# Nanobody variants against flagellar FliJ

The target is the flagellar protein FliJ from Roseobacteraceae: MMKRETLEQTVQVTEALYLREHEAIKEVLQQEAEIRAQLARLDAQVAQAAAQPQQTHSVRMVGADILWRGWESKTRRQLHMHLAQAHARKLSAMEKLRTAFGRKDAMEKLQKRERTKRLQRQQARRQDDLLDGILTKL

The starting nanobody, numbered sequentially along its chain: EVQLVESGGGLVQAGESLRLSCAASGSLSNFIIVGWYRQPPGKQREGVAAINMLGSTDYAESVKGRFAISKANAKNTVYLQMNSLRPEDTAVYYCKVGLAPRDYWGQGTQVTVSS

Modelled complex:
């Protein structure tokens, strides 16, 4: 049977660990969302470029067009690599959060059971004390 | 609509350094790429240096090790530090944001390197 002070300390620790993992997953989700927003901005700029009318002038712009295609591909590859890394961190953070929640939930249920047992013992003592008081006054 | 204004061009001697600035009227952080291009006399406009939204940089082979691109998003300004200048670097230098050929360009600034 766990002492009351040790149970309270363990409940506090499991709650603190859960809150830490809960905060950590928020940051991972925000990083993933930012990368997805950057991909959306890339897609929008590619679509804007594709919608521009073809010009009858001039080979003077050929070098800029070639450089454009290389940079889109490079930037997209970098963003996908970062997204994969963020996704892996999300999966890891979800596993840690699940574990921390399970431990927190188990400790809270144990604490509730111990409080219920204590109240039941207190009620039984009060009933015994009341009965003893009645018998003493006879 | 973004407006771009280049500055810092001029006449210098070979071996000297020059720093170009490009001030933008809008936020540079919204564009996936910002860069410098140049047009040497009688030649096509060519890419010189670029920096993407992730801070990744690249350079034309002819300027690697001598030029450095950077940007200050808080100032909406892109810089090109040009060291060890050569007569072959003589050109009109243009700032560009965006990837499409018709995206936003500056008016250009002349850089002339004498021997």
């Amino acid at each position: 049977m766990m002492k009351r002070e040790t149970l309270e300390q363990t409940v506090q620790v499991t709650e603190a660990l859960y809150l830490r993992e809960h905060e950590a997953i928020k940051e991972v989700l925000q990083q993933e969302a930012e990368i997805r927003a950057q991909l959306a901005r890339l897609d929008a700029q590619v679509a804007q470029a594709a919608a521009q009318p073809q010009q009858t002038h001039s080979v003077r712009m050929v070098g800029a067009d070639i450089l454009w295609r290389g940079w889109e591909s490079k930037t997209r590859r970098q963003l996908h690599m970062h997204l994969a890394q963020a996704h892996a961190r999300k999966l890891s953070a979800m596993e840690k959060l699940r574990t921390a929640f399970g431990r927190k939930d188990a400790m809270e249920k144990l604490q509730k059971r111990e409080r219920t047992k204590r109240l039941q013992r207190q009620q039984a003592r009060r009933q015994d004390d009341l009965l003893d008081g009645i018998l003493t006054k006879l | 609509e973004v407006q771009l204004v280049e500055s810092g061009g001029g006449l210098v001697q070979a071996g000297e350094s020059l720093r170009l600035s490009c001030a933008a009227s809008g936020s540079l952080s919204n564009f996936i790429i910002v860069g410098w291009y140049r047009q040497p006399p009688g030649k096509q406009r060519e890419g010189v240096a670029a920096i993407n939204m992730l801070g990744s940089t690249d350079y034309a082979e002819s300027v690697k090790g001598r030029f450095a691109i950077s940007k200050a998003n808080a100032k909406n300004t892109v810089y090109l530090q040009m060291n060890s200048l050569r007569p072959e670097d003589t050109a009109v230098y243009y700032c560009k944001v965006g990837l499409a050929p018709r995206d936003y360009w500056g008016q250009g600034t002349q850089v002339t390197v004498s021997s």

All structures and outcomes here are computed predictions, and none comes from an experiment.

1. S56, in the binder's CDR2, hydrogen-bonds to the target's Q78. What does the swap S56A do? The variant ranks lower than the starting design, which remains the incumbent. The model cannot place it on the target with confidence. Alanine is essentially serine without the hydroxyl, so the bond to Q78 probably helps hold this loop in position.

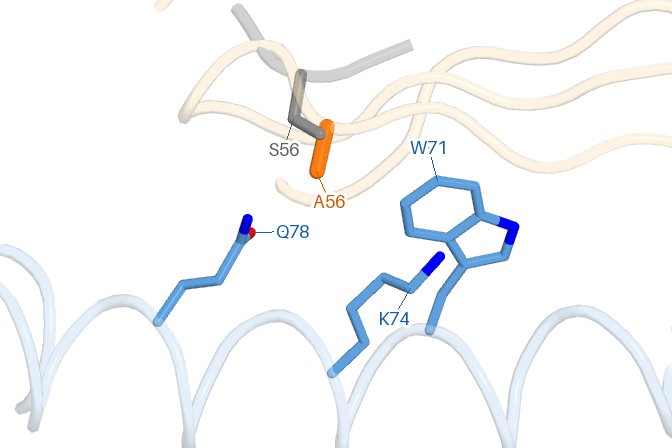
S56A near the target's W71, K74 and Q78, with the old side chain in gray, the new one in orange and target residues in blue. The close-ups each come from a single predicted structure, whose polar contacts are dashed; the text goes by what most predictions agree on, which may be fewer bonds.

2. The binder's V34, in CDR1, makes no consistent contact with the target. How does V34A compare? It ranks higher and becomes the incumbent. A34 only grazes the target's W68, but the nanobody shifts. Binder residues I33, Y37 and N52 gain packing against the target's E72, W71 and T75, respectively. Binder N30 loses its backbone hydrogen bond to target Q45, and binder N52 and D58 stop packing against target W71. The smaller side chain may help indirectly, by letting its neighbors settle differently.

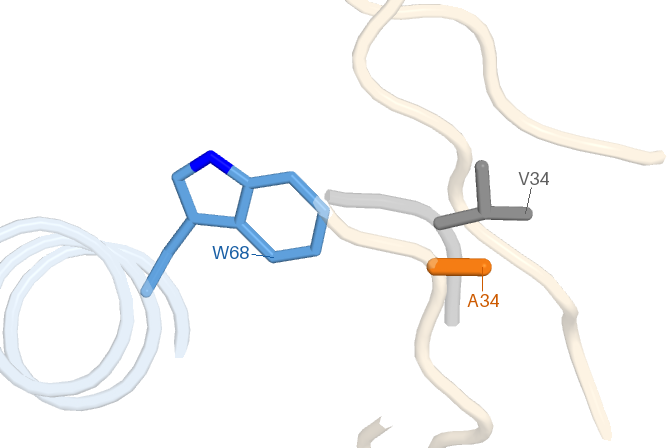
V34A beside the target's W68.

3. In the binder's CDR3, A100 rests against the target's R41. What follows from adding a hydroxyl with A100S? The rank is about the same, and the incumbent stays. S100 keeps the packing and adds a hydrogen bond to the backbone of R41. That bond may only repay the cost of taking the hydroxyl out of water.

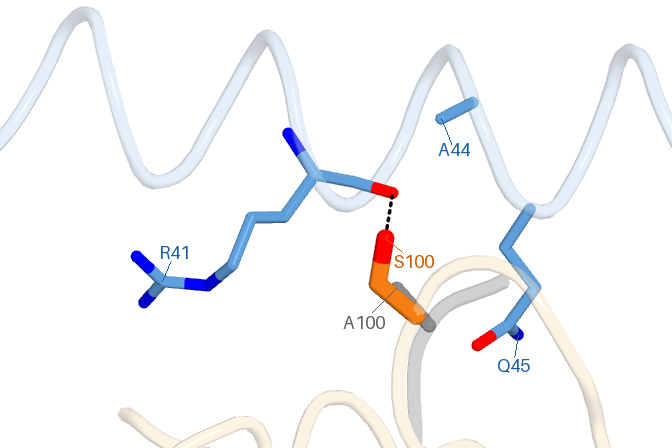
A100S with the target's R41, A44 and Q45.

4. Binder I32 lies against the target's R41 and L42, binder D58 hydrogen-bonds to target W71, and binder K96 leans on target W68. How do I32Y, D58Q and K96Y fare together? They rank far lower, with no reliable placement, and are dropped. Two new aromatic rings could crowd the interface, and glutamine may not reproduce the aspartate's bond, but no single swap can be blamed.

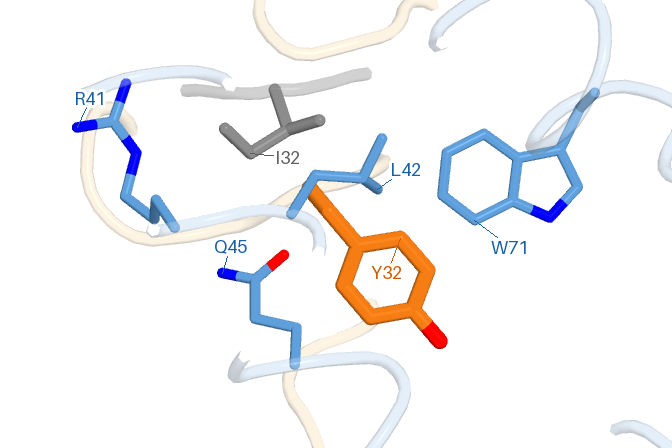
I32Y with the target's R41, L42, Q45 and W71.

5. Binder A34 brushes the target's W68, A100 packs against target R41, and D103 in CDR3 hydrogen-bonds to target Q45. Where does the combination A34V, A100N and D103L land? It ranks lower, so the incumbent holds. V34 and L103 find no lasting contact, while N100 meets the target's A49. As the pose moves, binder N30 and I32 regain backbone bonds to target Q45. Binder I32 and I33 lose target R41 and E72, and binder Y37 loses its bond to the backbone of target A64. This resembles the starting arrangement, suggesting that the restored valine contributes, though the other swaps may too.

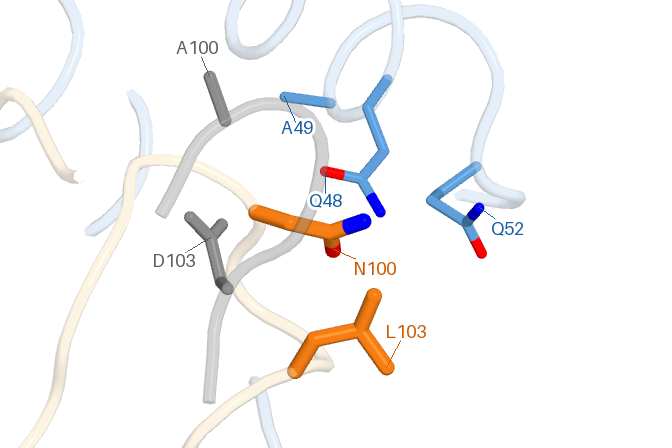
A100N and D103L near the target's Q48, A49 and Q52, with the old binder laid onto the new pose.

6. The binder's N52, in CDR2, hydrogen-bonds to the target's T75 and Q78 and also packs against T75. What happens with N52F? This variant ranks far lower and is set aside. No dependable pose emerges. Phenylalanine cannot make those hydrogen bonds, and its ring is probably too large for the space the amide occupies.

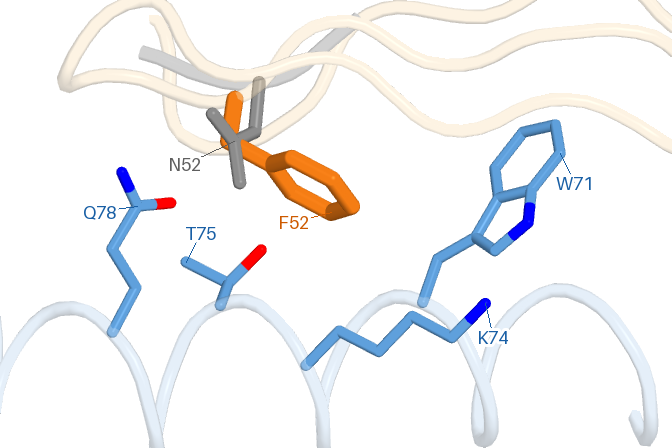
N52F among the target's W71, K74, T75 and Q78.

7. R102, in the binder's CDR3, makes only glancing contact with the target's Q45 and Q48. Does R102S change the ranking? Hardly at all, and the incumbent is kept. S102 forms a hydrogen bond to target Q48, while binder D58 loses its bond to target W71. These changes may offset each other, and the arginine's length and charge appear dispensable.

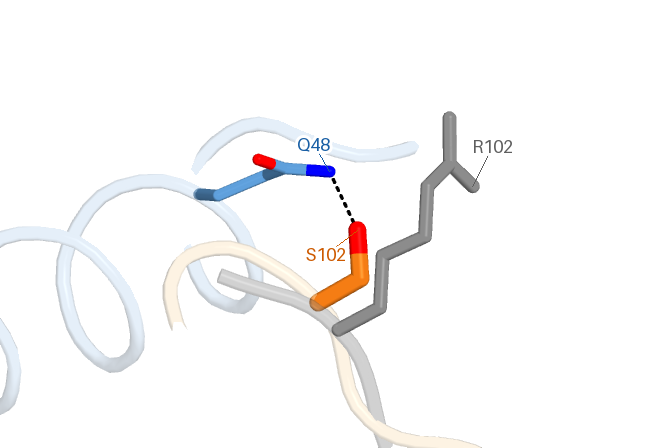
R102S next to the target's Q48.

8. Binder G35 in CDR1 skims the target's W68 and W71, G98 in CDR3 skims target Q45 and W68, and D58 bonds to target W71. What comes of G35L, D58Y and G98W? The trio ranks far lower and is discarded, its position on the target uncertain. Both glycines lie close to W68, so large side chains there may take up room that the tryptophan needs. This variant cannot separate their effects from that of D58Y.

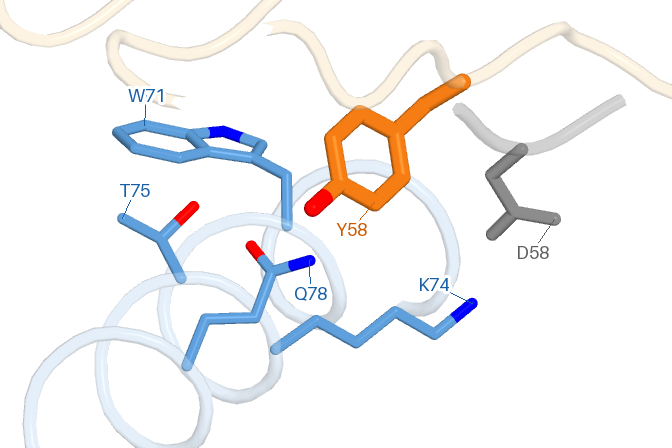
D58Y with the target's W71, K74, T75 and Q78.

9. What does D58Y do alone, replacing the binder's CDR2 aspartate that hydrogen-bonds to target W71? It ranks about level with the incumbent, which stays. Y58 packs against the target's W71 and K74, and binder A50 and M53 pick up target W68 and T75. In exchange, binder I33 and Y37 lose their packing with W71, and Y37 loses its bond to target A64. Since tyrosine is tolerated here, the previous result probably involves one or both glycine swaps.

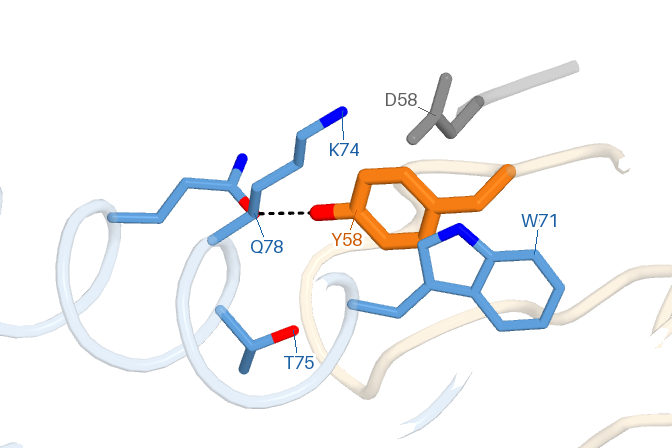
D58Y as a single swap, near the target's W71, K74, T75 and Q78.

10. Binder I33, in CDR1, nestles against the target's W68, W71 and E72. Binder N52 bonds to target T75 and Q78, and G98 lightly contacts target Q45 and W68. How does a variant with I33W, N52I and G98D rank? Far lower, and it is not carried forward. The prediction settles on no trustworthy pose. Losing the asparagine's bonds is a plausible cause, as with N52F, but so is the added bulk at 33 or the new charge at 98.

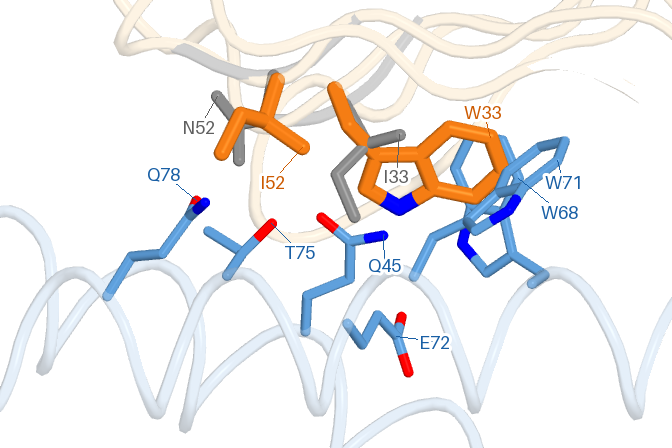
I33W and N52I with the target's Q45, W68, W71, E72, T75 and Q78, the variant laid onto the earlier design's pose.

11. In the binder's CDR1, N30 just reaches the target's R41 and A34 just reaches target W68. In CDR2, M53 sits against target Q38 and L79. What is the effect of N30G, A34M and M53L? The variant ranks far lower, leaving the incumbent in place. G30 makes a backbone hydrogen bond to R41, M34 has no stable contact, and L53 keeps only Q38. The nanobody shifts, separating binder I33 from target E72 and costing binder Y37 its bond to target A64 and its packing with W68. Some of these losses also accompany valine at 34, which hints that size matters there, though A34M is not tested alone.

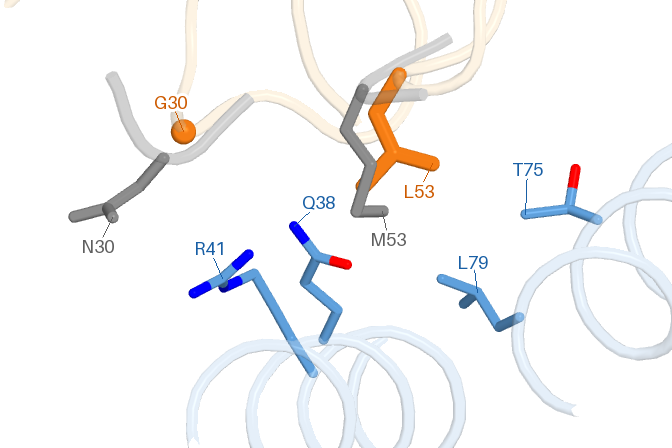
M53L and N30G with the target's Q38, R41, T75 and L79.

12. Binder A100 still rests on the target's R41. What about the branched side chain of A100V? The ranking is essentially unchanged, and alanine is retained. V100 packs against the same arginine and gains no new partner, so the extra carbons apparently add little.

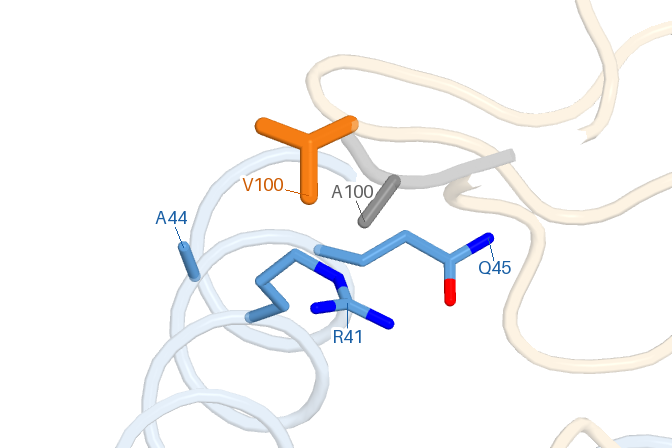
A100V with the target's R41, A44 and Q45.

13. N52Q lengthens the binder side chain that bonds to the target's T75 and Q78 by one methylene, keeping its amide. How does that fare? It ranks far lower and is rejected. The model again finds no convincing placement. Polarity alone is evidently not enough, and the site probably needs the amide at asparagine's shorter reach.

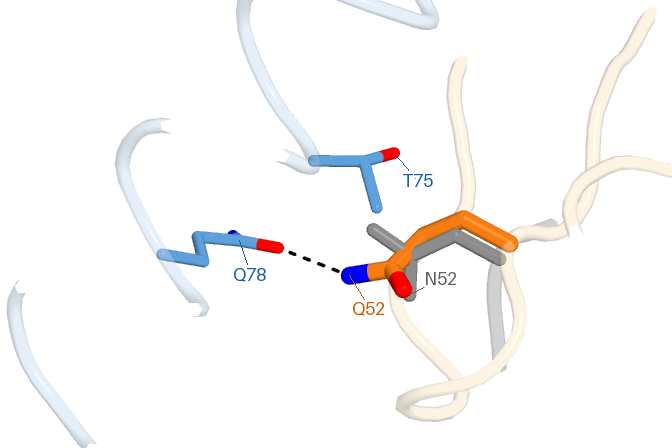
N52Q beside the target's T75 and Q78.

14. Binder N52 holds target T75 and Q78. In CDR3, P101 packs against target A44 and Q48, and R102 grazes target Q45 and Q48. What results from N52R, P101R and R102P? This combination ranks far lower, lacks a credible pose and goes no further. The result fits the other replacements of N52, although moving the proline could also reshape CDR3.

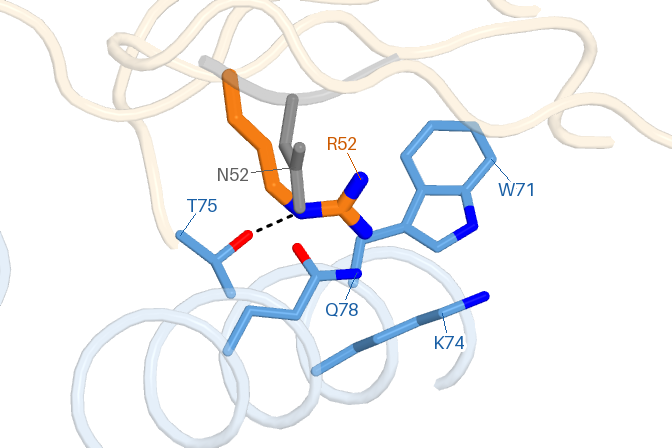
N52R among the target's W71, K74, T75 and Q78.

15. Binder M53 packs against the target's Q38 and L79, A100 against target R41, and D103 hydrogen-bonds to target Q45. Where do M53L, A100S and D103S put the design? It ranks higher, and all three swaps pass into the new incumbent. L53 keeps both of the methionine's partners, S100 adds a bond to the backbone of R41, and S103 gives up Q45 and brushes target W68. A100S is neutral alone, so the gain presumably involves the less flexible leucine, the removal of the aspartate's charge, or the combination. The contacts do not settle which. Leucine's presence here also suggests that M53L alone does not account for variant 11.

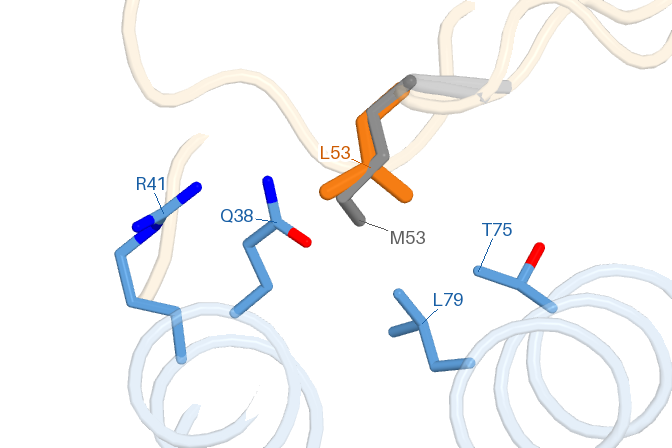
M53L with the target's Q38, R41, T75 and L79.

16. V97, in the binder's CDR3, makes slight contact with the target's W68. What does V97Y bring? The variant ranks far lower, and the incumbent stands. Y97 finds no steady partner and the pose shifts. Binder D58 gains packing with target W71, but binder Y37 loses both that tryptophan and its bond to target A64. The backbone bond between binder R45 and target R60 also breaks. The large ring may disturb the base of CDR3 and tilt the framework away.

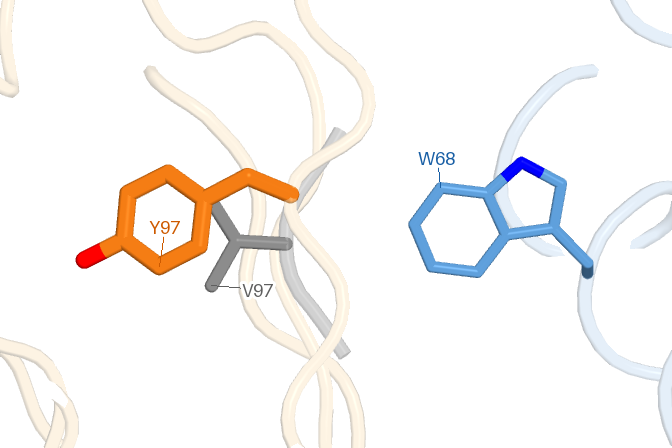
V97Y near the target's W68.

The best design overall is variant 15, which carries V34A, M53L, A100S and D103S. It ranks far higher than the start, and its predicted interface is moderately confident.

Its sequence is: EVQLVESGGGLVQAGESLRLSCAASGSLSNFIIAGWYRQPPGKQREGVAAINLLGSTDYAESVKGRFAISKANAKNTVYLQMNSLRPEDTAVYYCKVGLSPRSYWGQGTQVTVSS

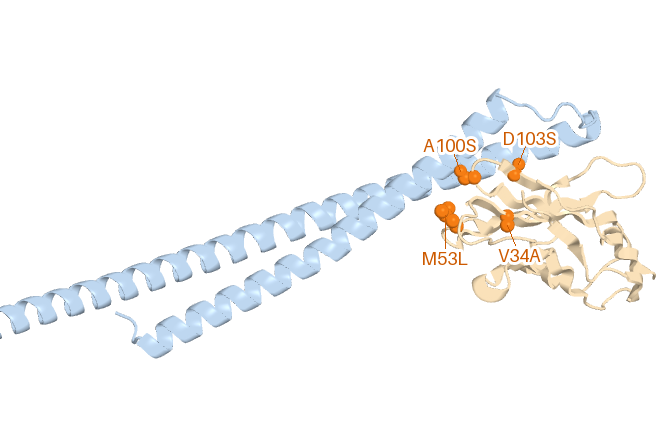
The whole final complex, with the target in pale blue, the binder in pale orange and side chains that differ from the start as orange spheres.

On this helical site, the predictions favor a binder that fits closely around the target's W68 and W71. Binder I33, Y37, A50 and K96 supply that packing, and a small alanine at 34 appears to help them settle. The framework extends the interface: binder Y37 bonds to the backbone of target A64, binder Q44 and R45 meet target R60, and binder R45 and W105 cover target M61.

In CDR2, the predictions favor short polar side chains, with N52 bonding to target T75 and Q78 and S56 bonding to Q78. Between them, binder leucines 53 and 54 offer nonpolar surface to target Q38, Q78, L79 and H82. Binder I32 and S100 lie against target R41. Positions 58, 100 and 102 are more forgiving, accepting aspartate or tyrosine, alanine, serine or valine, and arginine or serine, respectively.

The predictions argue against replacing N52, even with glutamine, removing the hydroxyl at 56, enlarging residue 34 or putting tyrosine at 97. Added bulk at binder positions 32, 33, 35, 96 and 98 also looks risky, although that evidence comes only from combined swaps.